Interviewer: The target is a DUF3870 domain-containing protein from Eubacteriales: MEGKTHLFSGHAQLPKGIPMRDHLDRATALLEVDLERHIVVKASFITVLPHTSEFLSSIVKGYDLTQGIGPLIREIEGRAHLNSIRAFCKATEIAYEHYREYIKMLNSVDLDEAGFKSHC

The starting minibinder, our first baseline, is: VSEKEIEELVKQLPTSEEFVEWHKRFMFKLSRFMREEKIEDYDVDYIIRYDENGNAEPVEVKVKENVDYEKRLELIEKATIEVLEEMKQ

This is the structural model for those sequences.
């Protein structure tokens, strides 16, 4: 714990009518990122069952965010066969968007940005 | 008000492990309160910096305002306080 990480949250609505919705209204992803290396050092998913949370975390831990979020989402969807998985994928994407916005803010040395840049 | 209260709470949870445990309990409790009151729309989002001195700084805490805003803030505040009290025991 050297104080070099940032935690980014993402929340997405869980589908109505699935069992998890009896306990949680939102799928939650919490990504703790080493901003020097752009690596997810810890990932936490809030689910009803600890095994599910641990499994999702194991897929995300160590991911290099400079590769964009798409490969990670494909891996999650390909390995986690849950009726809630699209909500957790969306929550993960939202946390990634917060990370991207924060990085953009930190790297902005010029307040006169005029256009869009290619995205990854 | 509730954004400021959560910001202050984040400072009391200096490790990400403590914050994650608090947030897990918070989401379960808030979800129950929202169902009891039949409120469906709420979100709280975070960016937290964990520095090298062992401090947690809330970079951003955002509560989205929707229908029933004042009731939502009451329930968020209640869940925030109750979970923090439970973790101190």
């Amino acid at each position: 714990m050297e104080g070099k990480t940032h935690l980014f949250s993402g929340h997405a609505q869980l589908p109505k009518g699935i069992p998890m919705r009896d306990h949680l209204d939102r799928a939650t992803a919490l990504l703790e990122v080493d901003l020097e290396r752009h690596i997810v050092v810890k990932a936490s998913f809030i689910t009803v069952l600890p095994h599910t949370s641990e499994f999702l975390s194991s897929i995300v831990k160590g991911y290099d965010l400079t590769q964009g979020i798409g490969p990670l989402i494909r891996e999650i969807e390909g390995r986690a066969h849950l009726n809630s998985i699209r909500a957790f994928c969306k929550a993960t994407e939202i946390a990634y968007e917060h990370y991207r916005e924060y990085i953009k803010m930190l790297n902005s040395v010029d307040l006169d940005e005029a256009g869009f840049k290619s995205h990854c | 008000v509730s954004e400021k209260e959560i910001e202050e709470l984040v400072k009391q949870l200096p490790t990400s492990e403590e914050f994650v445990e608090w947030h897990k309990r918070f989401m379960f409790k808030l979800s129950r309160f929202m169902r009891e009151e039949k409120i469906e729309d709420y979100d709280v989002d975070y960016i937290i910096r964990y520095d090298e001195n062992g401090n947690a700084e809330p970079v951003e805490v955002k509560v989205k305002e929707n229908v029933d805003y004042e009731k939502r803030l009451e329930l968020i505040e209640k869940a925030t306080i109750e979970v923090l009290e439970e973790m101190k025991q």

Where do they meet?

Designer: The binder's first strand pairs with the target's sheet around Leu7 and Ser9, while its second helix lies across target Leu30 and Ile46. A binder loop meets target Asp25 and Arg26. None of these binders has been made or tested; all structures and outcomes are computed.

Interviewer: Binder Tyr50 makes backbone hydrogen bonds with target Lys4 and Thr5. Tyr50Pro would impair recognition. True?

Designer: True, predicted recognition is far poorer, with no reliable placement. Proline lacks a backbone NH and probably disrupts the strand pairing.

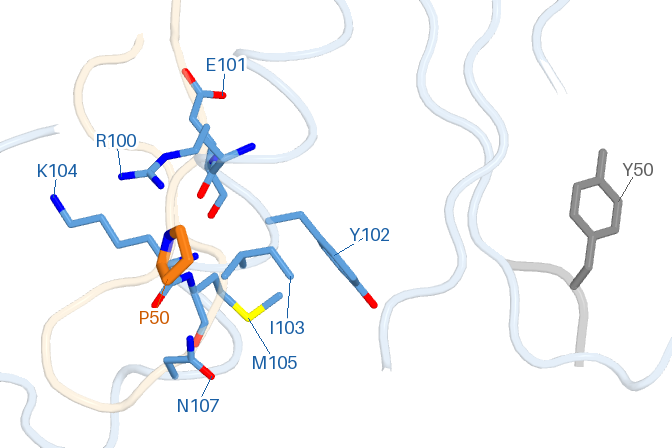
Tyr50Pro overlaid on the baseline pose, with the old side chain gray, the new orange, and target residues, including Tyr102 and Met105, blue. The close-ups each come from a single predicted structure, whose polar contacts are dashed; the description keeps to bonds found in a majority of the models.

Interviewer: In the binder's helix, Phe19 rests against target Leu7. Is Phe19Val better, worse or a tie?

Designer: Far worse, as modelled. No dependable pose emerges, perhaps because valine is too short to cover that hydrophobic patch.

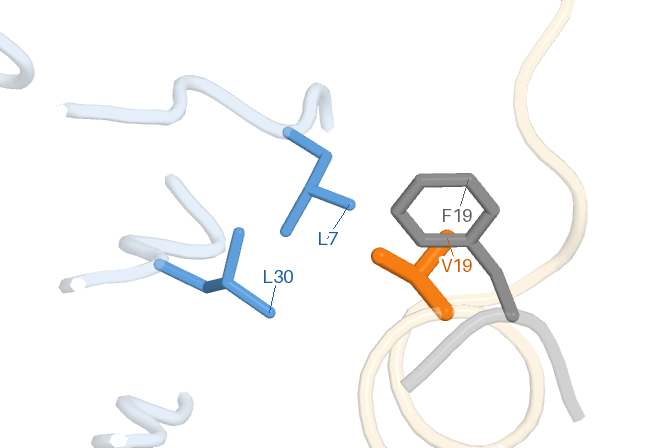
Phe19Val with target Leu7 and Leu30.

Interviewer: Binder Met34, also helical, only grazes target Asp25. Does Met34Phe give better affinity than the baseline?

Designer: No, much poorer predicted affinity, and an uncertain pose. So slight an original contact doesn't explain the loss.

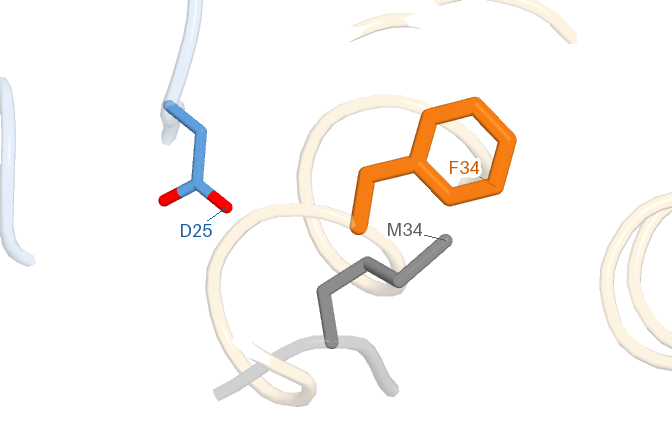
Met34Phe overlaid on the baseline pose, with target Asp25.

Interviewer: Binder Ser16 hydrogen-bonds to target Glu32, and binder Glu17 salt-bridges target Lys42. On the binder's strand, Asp45 hydrogen-bonds to target Ser9 and His11 and touches His98. Is Ser16Val/Glu17Asp/Asp45His better, worse or the same?

Designer: Far better in the prediction, so this design becomes the baseline. Val16 packs against target Glu32, Asp17 keeps the bridge, and His45 packs and hydrogen-bonds with target His98, although binder Asp43 loses its bridge to target Arg26. Improved packing may outweigh the lost polar contacts, but no single substitution can take the credit.

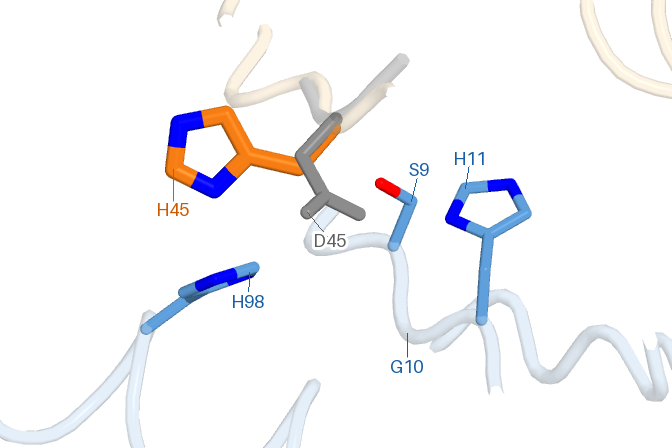
Asp45His with target Ser9, His11 and His98.

Interviewer: In the binder's loop, Tyr42 lies against target Asp25 and Arg26, hydrogen-bonding to both. Does Tyr42Trp outperform the baseline?

Designer: It is predicted to, and it carries forward. Trp42 gives up the bond to target Asp25 but keeps the packing and its backbone bond to target Arg26. The broader ring plausibly covers that surface better.

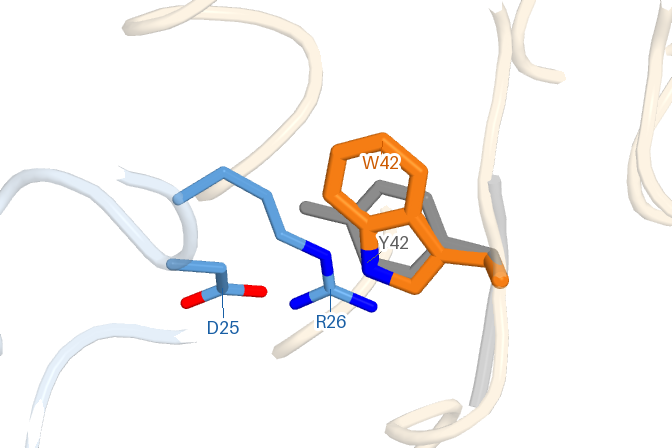
Tyr42Trp with target Asp25 and Arg26.

Interviewer: Besides Trp42's contacts, binder Arg49 touches target His6 near the like-charged Lys4, and binder Glu52 skims target Glu2 and Lys4. Would Trp42Glu/Arg49Gln/Glu52Tyr impair recognition?

Designer: Yes, predicted recognition falls sharply. Gln49 hydrogen-bonds to target His6 and Tyr52 meets target Glu2 and Gly3, but Glu42 hardly reaches target Arg26, and binder Glu40 loses its links to target Lys16 and Arg26. A loosened loop may outweigh the gains.

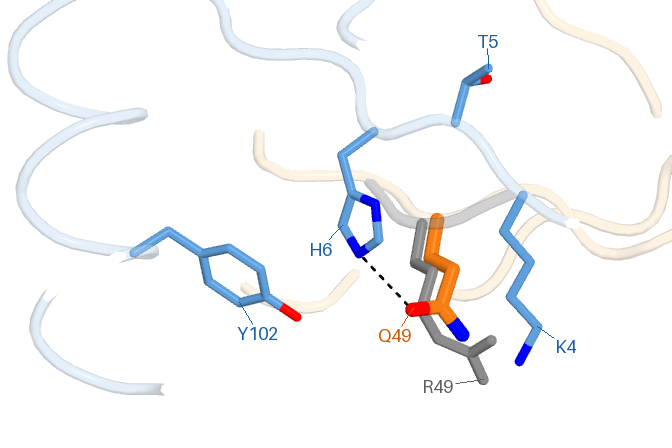
Arg49Gln with target Lys4, Thr5 and His6.

Interviewer: Binder Met27 reaches from the helix to target His11 and Arg26. How would you tag Met27Ala: better, worse or tie?

Designer: Worse, by a large computed margin. Ala27 only brushes target Leu24 and Ile46, and neighbouring helix residues lose packing on target Leu30 and Ile46. Methionine's length probably helps seat the whole helix.

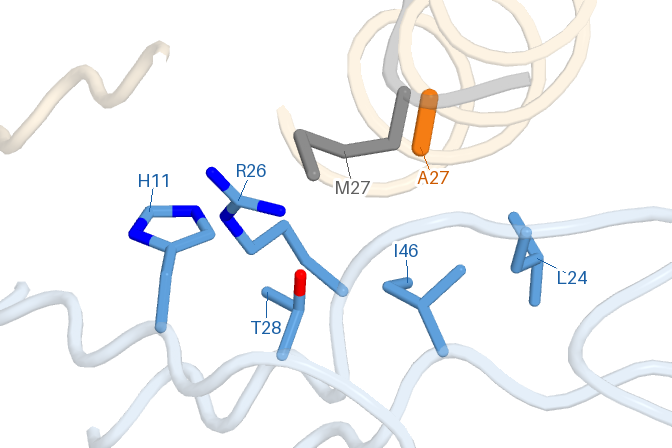
Met27Ala with target His11, Leu24, Arg26 and Ile46.

Interviewer: Binder Arg35 salt-bridges target Asp25 and bonds to target Asp22's backbone. Binder His45 touches target His98, and binder Ile48 pairs and packs with target Leu7. Does Arg35Met/His45Arg/Ile48Phe improve affinity?

Designer: No, expected affinity is much poorer. Arg45 gains a bridge to target Glu101, but Met35 trades its polar bonds for packing, and Phe48 keeps only the backbone pairing. Either loss could contribute.

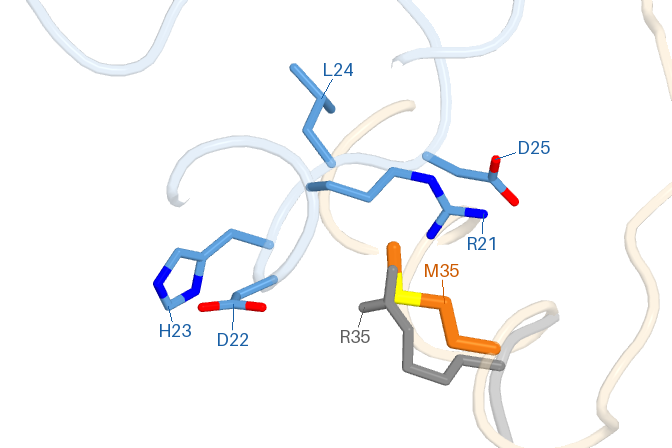
Arg35Met with target Arg21, Asp22, Leu24 and Asp25.

Interviewer: Binder Phe19 now covers target Leu7 and Leu30, with binder Arg35 and Arg49 still at target Asp25 and His6. How does Phe19Gln/Arg35Phe/Arg49Leu compare with the baseline?

Designer: It is predicted to be far worse, without a settled pose. Polar glutamine on a hydrophobic patch is a plausible cause, given Phe19Val, though it isn't isolated here.

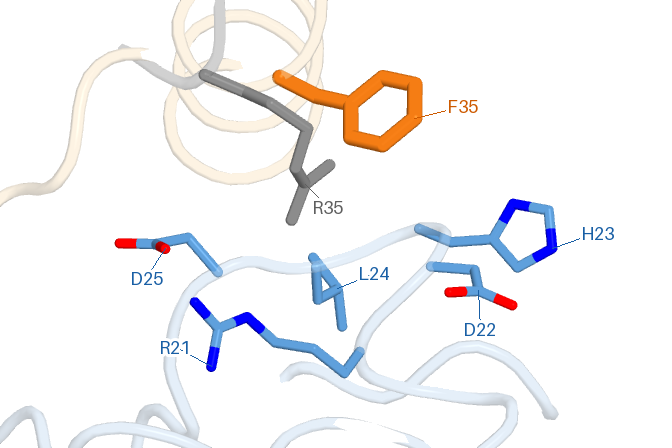
Arg35Phe with target Arg21, Asp22 and Asp25.

Interviewer: Binder Glu40 bridges to target Lys16, binder Trp42 covers target Asp25 and Arg26, and binder Pro58, in the second strand, has no steady contact. Does Glu40Asp/Trp42Tyr/Pro58Lys outperform the baseline?

Designer: No, modelled performance is on par, so the baseline stays. Asp40 keeps the bridge, adds another to target Arg21 and hydrogen-bonds to target Gln13. Tyr42 regains its bond to target Asp25, while Lys58 makes no lasting contact. Asp40's gains may offset losing tryptophan.

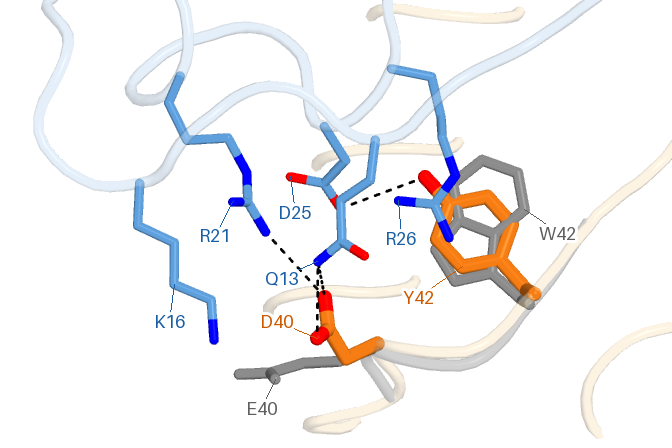
Glu40Asp/Trp42Tyr with target Gln13, Lys16, Arg21, Asp25 and Arg26.

Interviewer: Binder Asp17 bridges to target Lys42, while binder Phe19 and Ile48 share target Leu7. Asp17Glu/Phe19Thr/Ile48Met would impair recognition. True?

Designer: True, and severely in the prediction, which finds no convincing pose. Glutamate makes that same bridge in the starting design, so disturbed packing around target Leu7 seems the likelier cause.

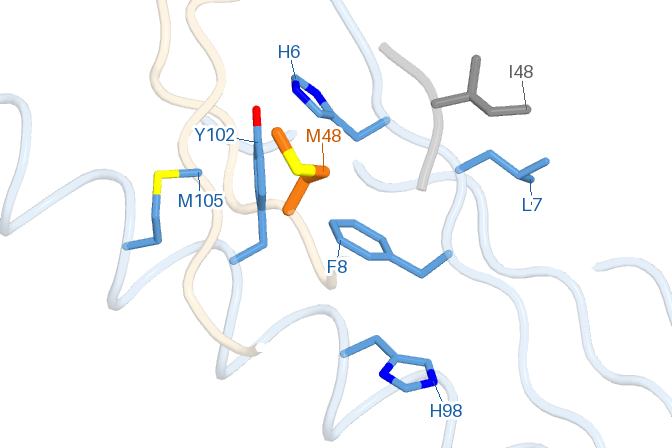
Ile48Met overlaid on the baseline pose, with target His6, Leu7 and Phe8.

Interviewer: Binder Tyr50 pairs with target Thr5, while binder Asp43 and Asp51 graze target His11 and Lys4, respectively. Better, worse or tie for Asp43His/Tyr50Arg/Asp51Glu?

Designer: Worse, as computed. Arg50 keeps the pairing and salt-bridges target Glu32, while His43 and Glu51 make little or no contact. Binder Val16, Phe19 and Val20 each lose some packing, so arginine may be displacing the helix.

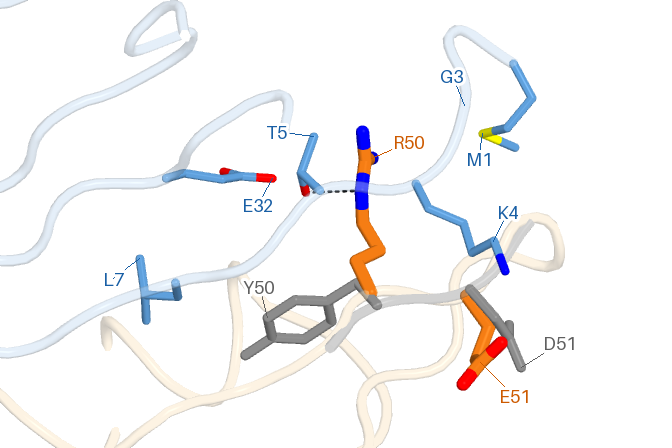
Tyr50Arg/Asp51Glu with target Lys4, Thr5 and Glu32.

Interviewer: Binder Arg49 lies on target His6, close to the positive target Lys4. Does Arg49Ala alone give better affinity?

Designer: No, poorer predicted affinity. Ala49 still touches target His6, but binder Ile48 loses its packing on target Leu7. Arginine may help position the strand enough to outweigh the charge repulsion.

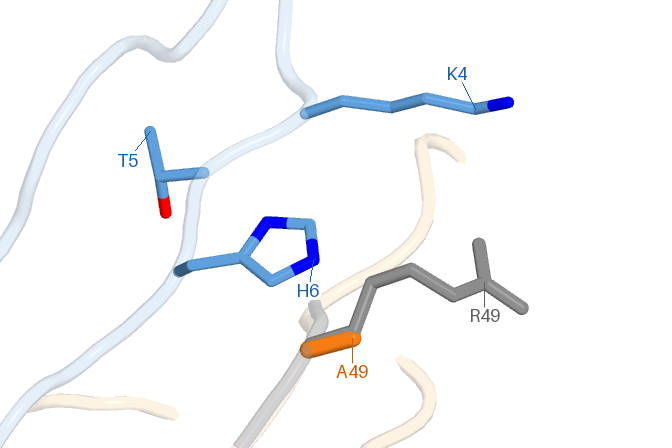
Arg49Ala with target Lys4, Thr5 and His6.

Interviewer: Along the binder's helix, Val16 meets target Glu32, Val20 meets target Leu30 and Ser44, and Phe28 meets target His23 and Leu24. Is Val16Lys/Val20Tyr/Phe28His better, worse or the same?

Designer: Far worse, by prediction. Lys16 salt-bridges target Glu32 and Tyr20 hydrogen-bonds to it, but His28 loses target His23, and the binder's own His23 loses target His11 and Ile46. Bulky tyrosine might shift the helix, though the effects can't be separated.

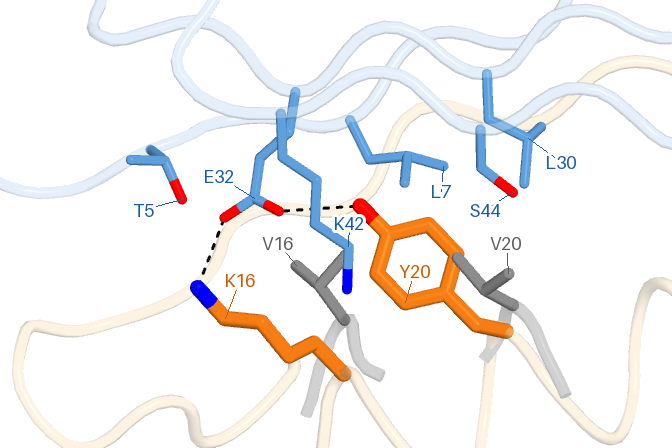
Val16Lys/Val20Tyr with target Leu7, Leu30, Glu32, Lys42 and Ser44.

Interviewer: Binder Trp42 covers target Asp25 and Arg26, and binder Ile48 and Val59 touch target Leu7 and Tyr102, respectively. Does Trp42Asn/Ile48Tyr/Val59Ile outperform the baseline?

Designer: No, it is predicted to underperform badly, and its placement is unresolved. Losing the loop's ring or crowding the strand could be responsible.

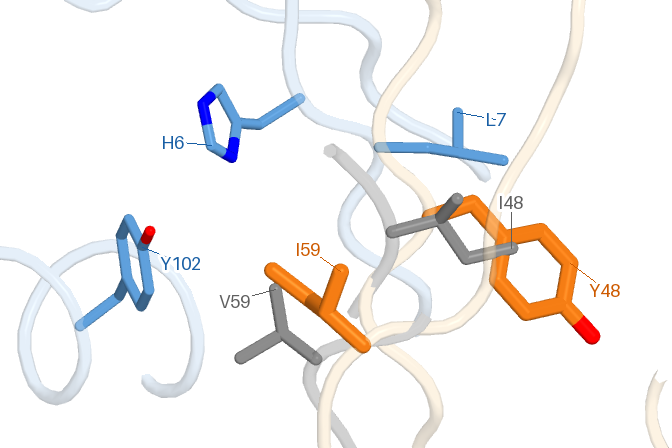
Ile48Tyr/Val59Ile with target His6, Leu7 and Tyr102.

Interviewer: Binder Glu40, Ile48 and Arg49 contact target Lys16, Leu7 and His6, in that order. Would Glu40Ala/Ile48Val/Arg49Glu impair recognition?

Designer: Yes, modelled recognition drops steeply, leaving no trustworthy pose. Alanine cannot form the salt bridge and valine offers less packing surface, but the cause remains uncertain.

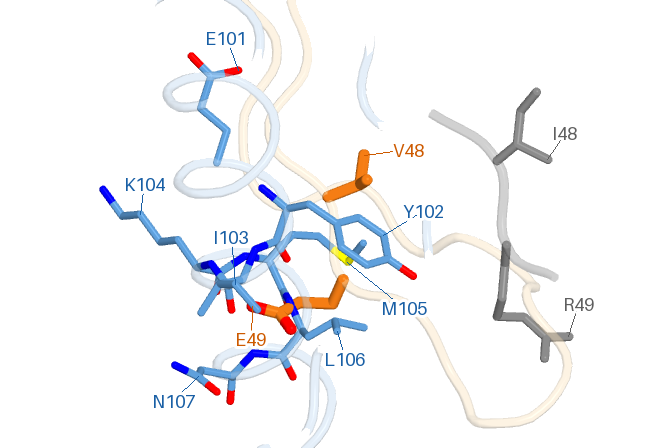
Ile48Val/Arg49Glu overlaid on the baseline pose, with target Glu101, Tyr102 and Met105.

Interviewer: Binder Tyr46 pairs with target Ser9 through the backbone and also packs against it. Is Tyr46Ser better, worse or a tie?

Designer: Far worse in predicted binding. Ser46 keeps the backbone bonds but loses the packing, suggesting that the ring matters too, at the interface or within the binder's fold.

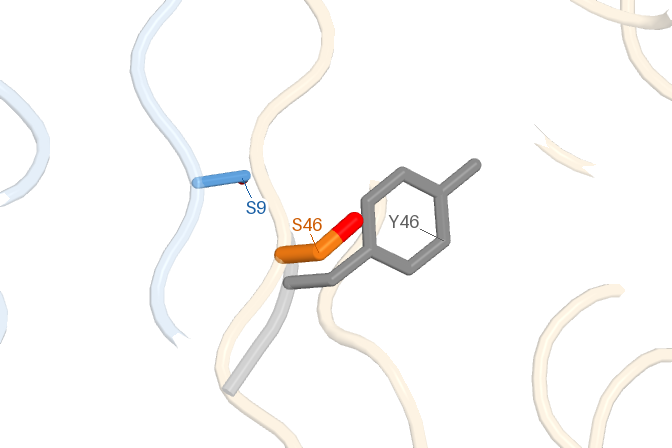
Tyr46Ser with target Ser9.

Interviewer: Which design is best overall?

Designer: Ser16Val/Glu17Asp/Tyr42Trp/Asp45His, with a confidently modelled interface and far better predicted binding than the start: VSEKEIEELVKQLPTVDEFVEWHKRFMFKLSRFMREEKIEDWDVHYIIRYDENGNAEPVEVKVKENVDYEKRLELIEKATIEVLEEMKQ

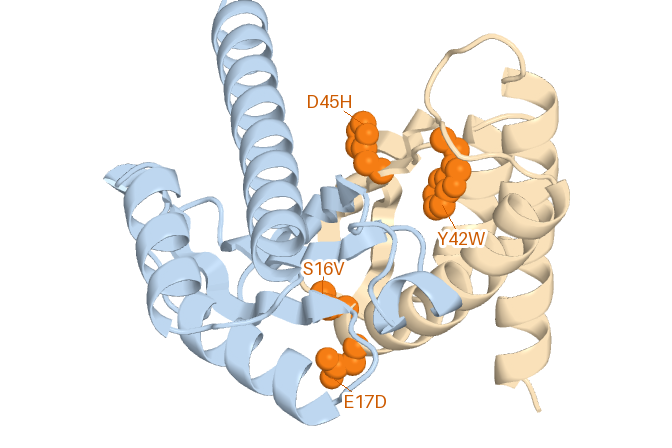
The final complex, with the target pale blue, the binder pale orange and the substituted side chains as orange spheres.

Interviewer: What does this target want from a binder?

Designer: The predictions favor a binder strand that both pairs and packs, with aromatic Tyr46, branched Ile48 and long Arg49. On the binder's helix, they favor large hydrophobic side chains: Phe19 over target Leu7 and Leu30, and Met27 against target His11 and Arg26. The loop does well with broad Trp42 and an acid at position 40 facing target Lys16. Binder Val16, Asp17 and His45 are favored as a set.

The predictions argue against proline at binder position 50, phenylalanine at 34, and shrinking 19, 27, 46 or 49. They also discourage gaining a salt bridge at the cost of existing packing.